# Fitting a minibinder to the sheet of a DUF1579 protein

The surface our binder covers is a stretch of β-sheet and its flanking loops, where glycines and small polar side chains lie among aromatic rings and scattered charges. It belongs to a DUF1579 domain-containing protein from Tunicatimonas, and the binder is a helical miniprotein of 92 residues. Every structure and binding effect described here comes from computation, with no measurement behind it.

Target sequence: MKHFAQLSVILLLLMGLNACHPEEEISREESRMKTLLHQKRWQLISLMATMQHPLGDTNENNTQPQDWYALLPDCVKDNVFITEAAGTGMVGELGAEESNLRCTTSDLFYYPHIAGWKLYQEEELFSITLFDTGHRMLYGYELEESYHTENWQVEILDQQTWQVRVDKIRDSLAYTVVLRFQSLP

Starting binder: MSYDEVLNVSNEEFAQFIMDIIDEIFASDEEEARKLIRKLFLYLLARLDRPDEDHEELMKLLLKAAYNKDGDDQEEILEESKRLVRKQVAKQ

The two are predicted to dock like this:
Amino acid sequence: MKHFAQLSVILLLLMGLNACHPEEEISREESRMKTLLHQKRWQLISLMATMQHPLGDTNENNTQPQDWYALLPDCVKDNVFITEAAGTGMVGELGAEESNLRCTTSDLFYYPHIAGWKLYQEEELFSITLFDTGHRMLYGYELEESYHTENWQVEILDQQTWQVRVDKIRDSLAYTVVLRFQSLP
Amino acid sequence: MSYDEVLNVSNEEFAQFIMDIIDEIFASDEEEARKLIRKLFLYLLARLDRPDEDHEELMKLLLKAAYNKDGDDQEEILEESKRLVRKQVAKQ
């Protein structure tokens, strides 16, 4: 009888000790991020760009998104991107796999390291650096630099959708670009 | 060294680890150097808080050296790269 009452007090104290939610929430979020990003396959399905600076007035026509996805070569549209998460799931890599329609003359290529990324959880921000062919494989055009870091602000990240917003310069004009990826099996 | 181990070593040990990779980058041909640069980048991301101008300058220098292996400035870039590693680690 006395041991059961003492056990009840110990269980209540253990529950109280577990009321320090920050550590449990961080561990749960890290597990969620690994589920969402480790060995996950994605296909880009939308690439919408809106000019940031009004070179004219701010009427509706000047602020309409431009469909940069429609401008992509067909060989880029079919690319499959693979996120690999390392350690706690807040740092990782982006790989890419060219599908049936190739931008090159080669057979199937897997590029294990087209980018590296770090996720800043509180800001919901991917700092992503695109290497070599990575920028071309995502955006369909090359930059002068083979190394390019940009910030992907998370809008949606769940098991089906990875949607981010990024500031980009193209042809000396500033854009807000929204990328939407859809998960693949 | 695993990405988990990188989080647990001292600043001095981490800096030496990165500078050893930099030495290997300079001893390698272009293709291997570029692979090592990507690996180095991930170790830096895992350990350092936030990319800043010193991080960006380091990565630009290493890529410049890798794409121009015959350049007259290889030794200068090597020494500057190591200085930037020590500078970034000291901020932590």

The binder lays helix 3 across the sheet, follows it with a loop near the target's Tyr120, and brings helix 4 against the target's Tyr147. Each design mutates the parent, meaning the best binder so far.

## Helix 3 and the sheet

With F41M and R50L, predicted affinity falls sharply. In the parent, Phe41 of helix 3 rests on the target's Gly116, Thr129, Phe131 and Tyr147, while Arg50 in the loop lies against target Tyr120 and forms a salt bridge with Glu123. The mutations remove a ring and a charge, but the variant cannot be placed reliably, so their effects are hard to separate.

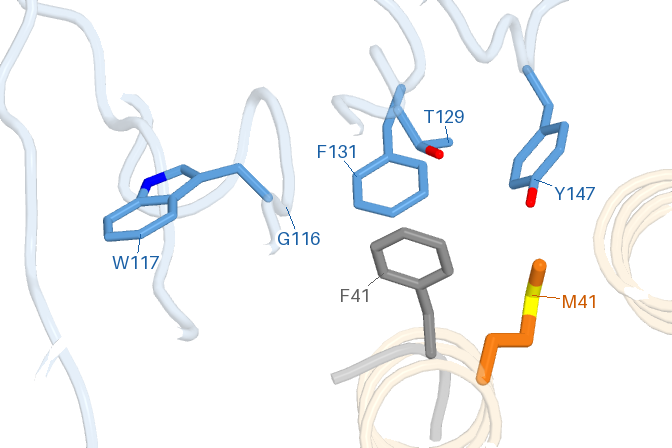
F41M, laid onto the parent's pose near Gly116, Thr129, Phe131 and Tyr147, with the old side chain gray, the new one orange and target residues blue. Dashes in these pictures mark polar contacts in a single prediction; the text goes by what most predictions agree on, which may be fewer bonds.

L42V with D49N leaves predicted affinity about level, and the parent stays. The smaller Val42 still reaches the target's Glu93. In the loop, Asn49 keeps a backbone hydrogen bond to target Lys118 and loses the one to Tyr120, apparently at little cost.

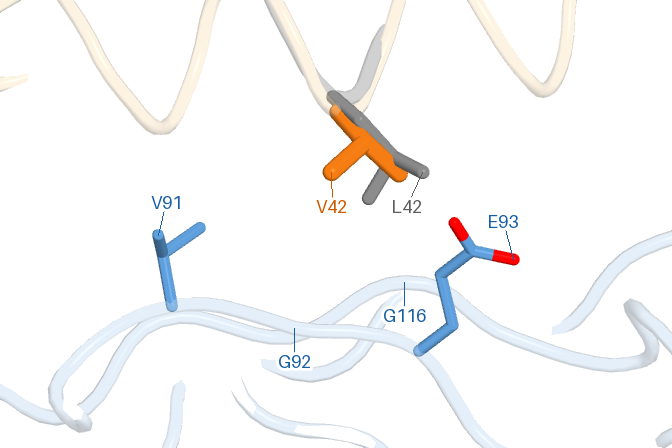
L42V beside the target's Val91, Gly92 and Glu93.

R34M with F41D is strongly favored by the calculation and becomes the parent. On helix 3, position 34 trades a salt bridge to the target's Asp132 for contact with Tyr110. Asp41 replaces broad aromatic packing with hydrogen bonds to target Thr129 and Tyr147, whose hydroxyls are natural partners for a carboxylate.

The pose also shifts. The binder's Asp4 now bonds to the backbone of target Thr88, and its Leu42 and Leu45 reach target His113 and Gly116, though Arg38 loses its own salt bridge to Asp132. Satisfying the hydroxyls may explain the gain, but neither mutation is tested alone.

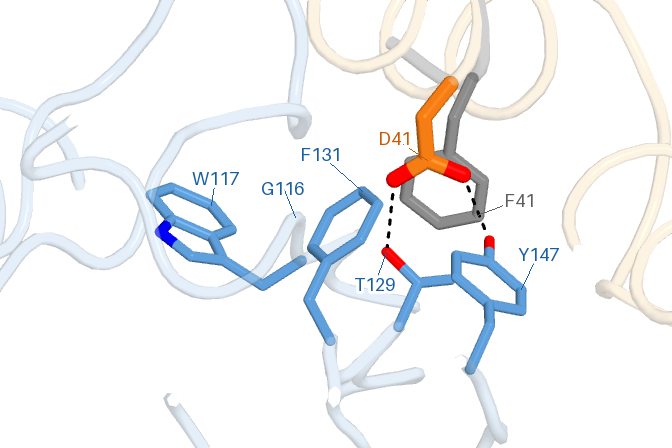
F41D among the target's Gly116, Thr129, Phe131 and Tyr147.

Next come A33S, D41N and H55F, with little change in predicted affinity and no new parent. Position 33 has no lasting contact either way. Phe55, on helix 4, lies against the target's Tyr147 without histidine's hydrogen bond. Asn41 preserves the bonds to target Thr129 and Tyr147, suggesting that short polar geometry matters more here than charge.

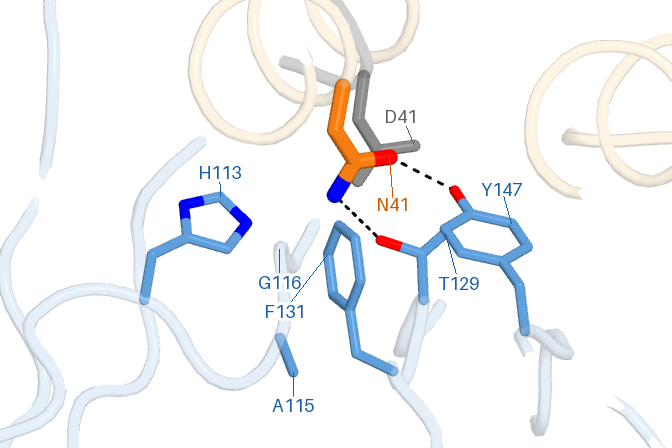
D41N with the target's Thr129, Phe131 and Tyr147.

The combination of K35M, L42F and K60E is far inferior by the score. Lys35 only grazed the target. Phe42 leaves target His113 for Val91 and Gly92, while Glu60 on helix 4 gives up a salt bridge to target Glu145 and bonds to nearby backbone. The bulkier ring and the reversed charge are both plausible causes.

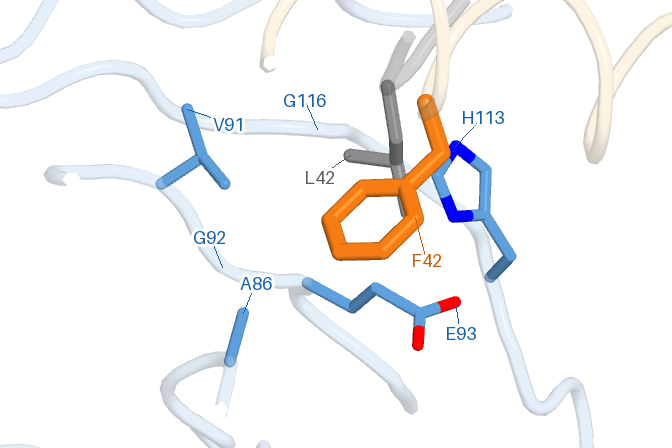
L42F near the target's Val91, Gly92, Glu93 and His113.

## Helix 1, helix 3 and their neighbors on the target

D4N with L45Q is expected to reduce affinity substantially. On helix 1, Asn4 still meets the target's Thr88 but loses the bond to its backbone. Gln45 abandons leucine's packing on target Gly116, Trp117 and Thr129 and hydrogen-bonds to Thr129 and Tyr147, while the binder's Asp41 loses its bond to Thr129. The glutamine may be competing for an already satisfied partner.

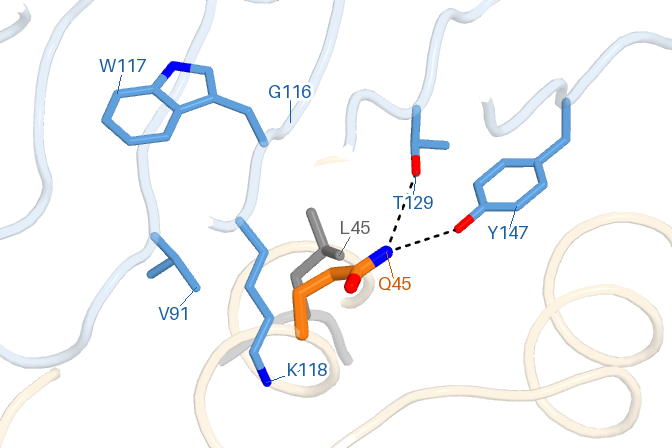
L45Q near the target's Gly116, Trp117, Thr129 and Tyr147.

E31K and R38Y, both on helix 3, are roughly neutral by the score, so the parent is kept. Position 31 touches the target's Tyr110 with either charge. Tyr38 covers target Tyr111, His113 and Phe131 as arginine did, without the bond to the His113 backbone. A large side chain with a flat end seems to suit these rings.

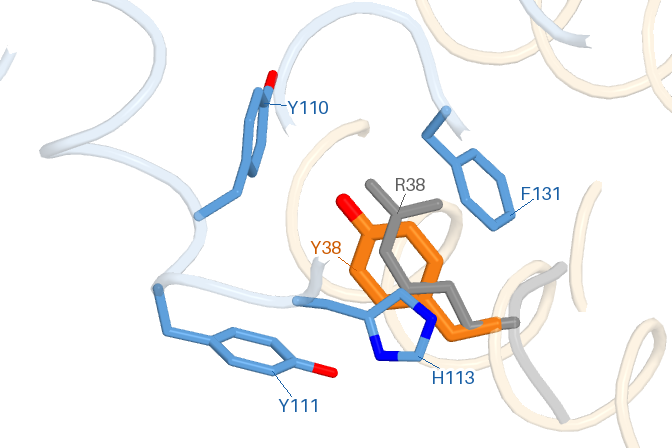
R38Y against the target's Tyr111, His113 and Phe131.

With D41Q and E57K, predicted affinity decreases. Position 57 on helix 4 stays clear of the target, which points toward position 41. Glutamine keeps the bond to target Tyr147 but misses Thr129, and the binder's Leu45 loses contact with that threonine too. It is only a methylene longer than the tolerated asparagine, so reach probably matters.

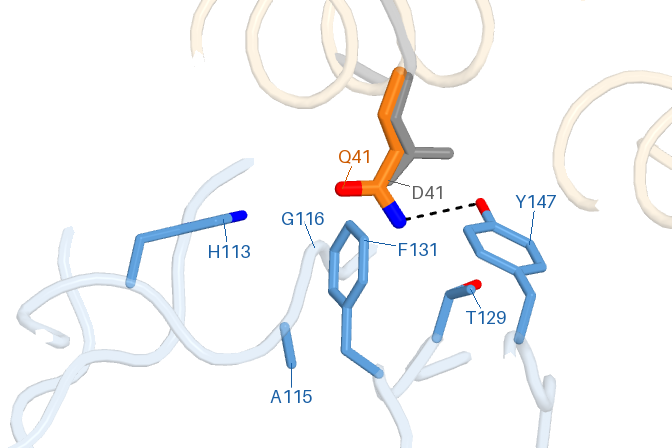
D41Q near the target's Thr129 and Tyr147, with the old binder laid onto the new pose.

D4G plus L42K is heavily disfavored by the calculation. Gly4 lets go of the target's Thr88. Lys42 gains a salt bridge to target Glu93 but leaves His113, and the binder's Asp41 and Leu45 both lose their hold on target Thr129. The new charge pair evidently cannot offset the losses.

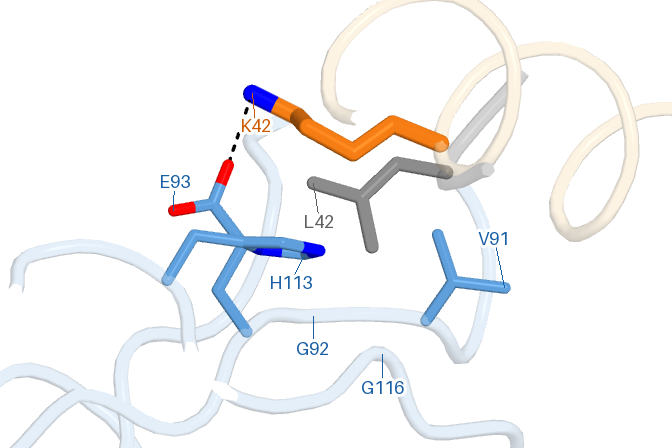
L42K beside the target's Glu93 and His113.

For A46L with D49N, predicted affinity falls a long way. Leu46, on helix 3, meets the target's Val91 just as alanine did, and position 49 still only brushes Tyr120. Elsewhere, the binder's Asp4 loosens from target Thr88 and its Leu42 from His113. Since D49N was tolerated in an earlier design, the likelier cause is extra bulk at 46 levering the binder away.

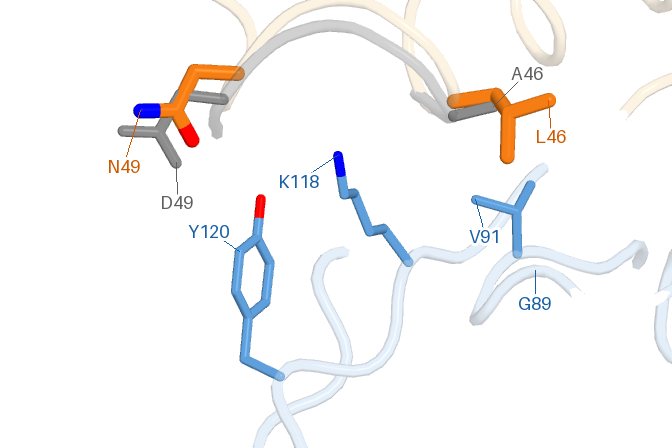
A46L and D49N near the target's Val91, Lys118 and Tyr120.

A design carrying R38K, D41H and R50T is markedly inferior by the score. Lys38 loses the target's Tyr111 and the bond to the His113 backbone. His41 bonds to target Thr129 but no longer to Tyr147, and Thr50 drops the salt bridge to Glu123. With every mutated site weakened, none can take the blame alone.

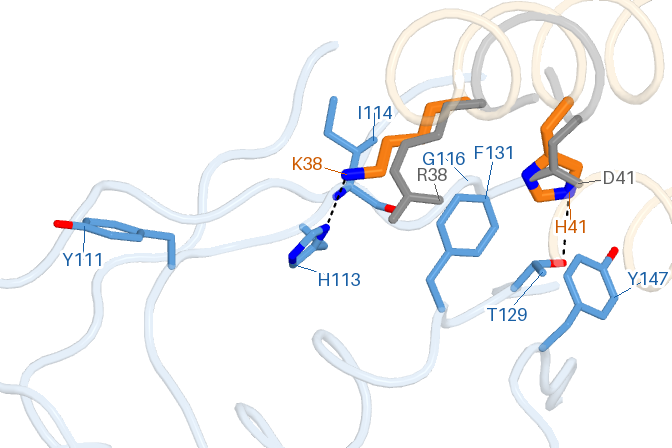
D41H and R38K near the target's His113, Thr129, Phe131 and Tyr147.

## Helix 4 and the loop before it

With H55M, E56V and L63I, all on helix 4, predicted affinity increases, and this design takes over as parent. Met55 gives up the hydrogen bond to the target's Tyr147 and makes only glancing contact. Val56 stays on Tyr147 but loses glutamate's bonds to target Thr149. Ile63 touches target Phe131, Ser146 and Tyr147, as leucine did.

These local contacts hardly explain the gain. On helix 3, however, Asp41 now reaches target His113 and the Gly116 backbone, and Ala46 forms a backbone bond to target Lys118. Together, the mutations may let that helix sit more snugly.

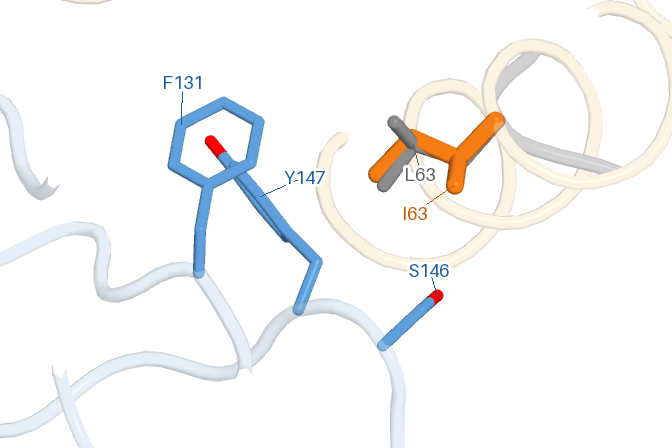
L63I against the target's Phe131, Ser146 and Tyr147.

L45H with P51V is expected to reduce affinity. His45 retains leucine's contacts and adds a bond to the backbone of target Gly116. In the loop, Val51 keeps only target Thr129, where proline also covered Ser127 and Thr149. The binder's Ala46 loses its backbone bond and Arg50 its salt bridge, so the loop may depend on proline's rigidity.

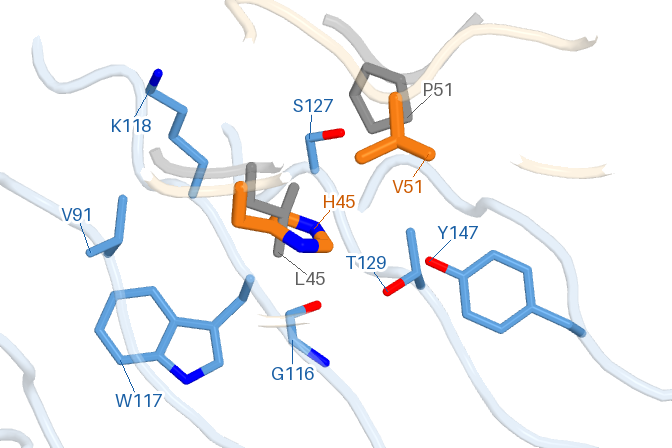
L45H and P51V near the target's Gly116, Trp117, Ser127 and Thr129.

R50H, P51A and I63L together are strongly disfavored by the calculation. No dependable pose emerges. Earlier parents carried Leu63, so suspicion falls on the loop, which is stripped of both the arginine that paired with target Glu123 and the proline that rested on the sheet.

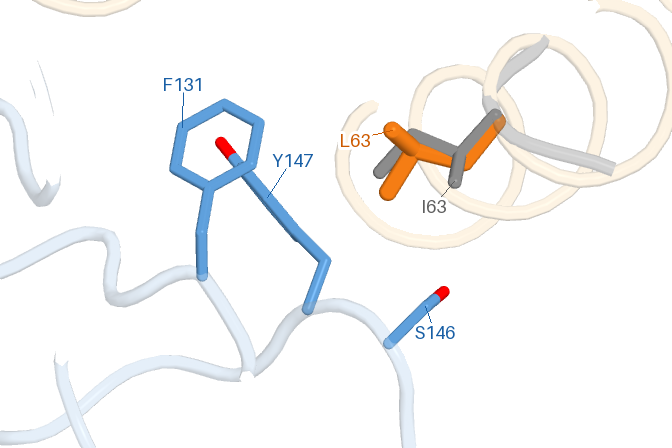
I63L, laid onto the parent's pose beside the target's Phe131, Ser146 and Tyr147.

## Across the helices and loop

With L42F, M55S and M59K, predicted affinity decreases steeply. The binder's placement is uncertain, leaving only the parent's contacts as a guide. There, Leu42 fits against target Gly92, Glu93 and His113, Met55 makes slight contact, and Met59 leans on target Tyr147. A ring at 42 may crowd the site, or more polar residues may weaken helix 4's packing.

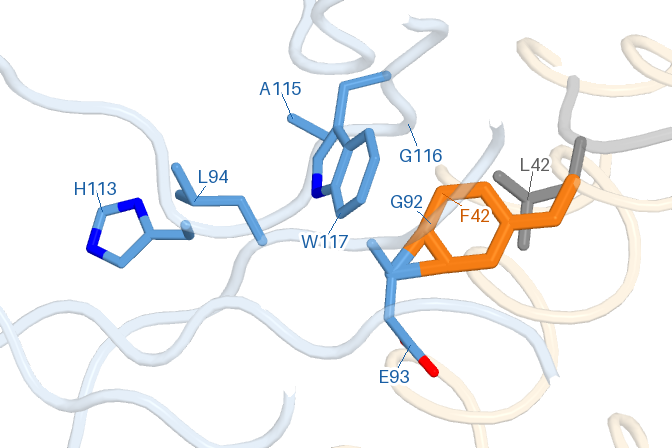
L42F near the target's Gly92, Glu93 and His113.

The trio D4G, R38E and I63K is also far inferior by the score. Again the pose is unresolved. The mutations remove the side chain that bonded to target Thr88, reverse the charge beside target His113 and Phe131, and put a charge where isoleucine packed on Phe131 and Tyr147. Any of these could contribute.

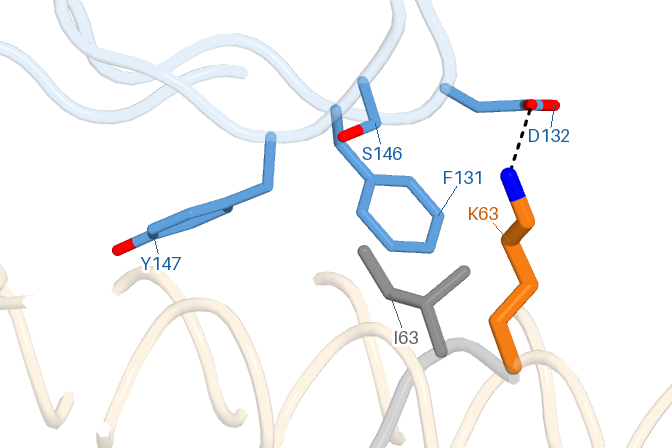
I63K near the target's Phe131, Ser146 and Tyr147.

R38N, L48D and P51S are expected to reduce affinity greatly. The short Asn38 leaves target His113 and Phe131 for Ile114, and Ser51 makes no lasting contact. Asp48 gains a salt bridge to target Lys118 and a hydrogen bond to Tyr120, but loses leucine's backbone bond to Lys118. The added polar contacts seem a poor exchange for the lost fit.

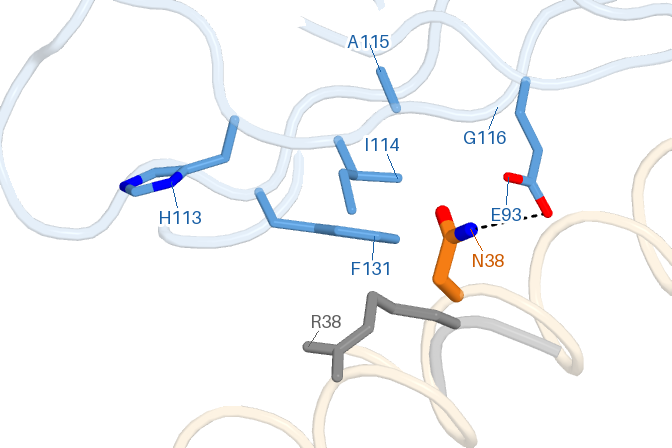
R38N near the target's His113, Ile114 and Phe131.

## What this surface wants

The best design carries R34M, F41D, H55M, E56V and L63I. It is far superior to the starting binder by the score, and its interface is predicted with confidence.

Best binder: MSYDEVLNVSNEEFAQFIMDIIDEIFASDEEEAMKLIRKLDLYLLARLDRPDEDMVELMKLLIKAAYNKDGDDQEEILEESKRLVRKQVAKQ

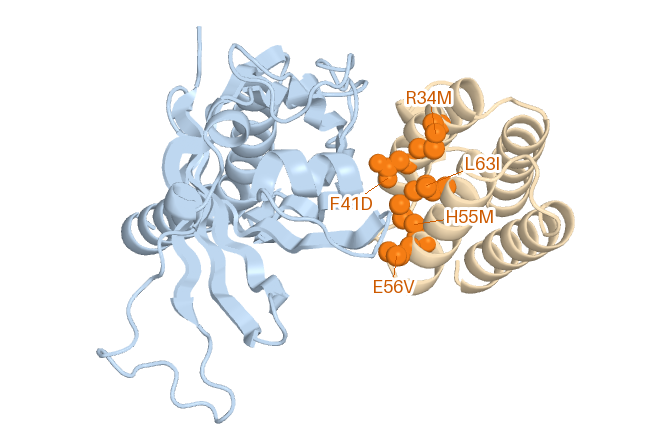
The whole complex, with the target pale blue, the binder pale orange and side chains that differ from the start as orange spheres.

The predictions favor a short polar side chain at binder position 41, aspartate or asparagine, that reaches both Thr129 and Tyr147 on the target. Around it they favor close packing from the binder: arginine or tyrosine at 38, a modest aliphatic residue at 42, leucine at 45 and alanine at 46. Helix 4 does best with nonpolar Val56, Met59 and Ile63 around target Tyr147.

Toward the edges, the favored designs keep binder Asp4 on target Thr88, Arg50 paired with target Glu123, Lys60 paired with target Glu145, and Pro51 in a loop whose backbone bonds to the target's Lys118 and Tyr120.

Most mutations came in groups, so these preferences are inferences. Still, the calculations argue against longer side chains at 41, more bulk at 42 or 46, polar replacements at 45, and any new salt bridge or hydrogen bond that comes at the expense of helix 3's fit on the sheet.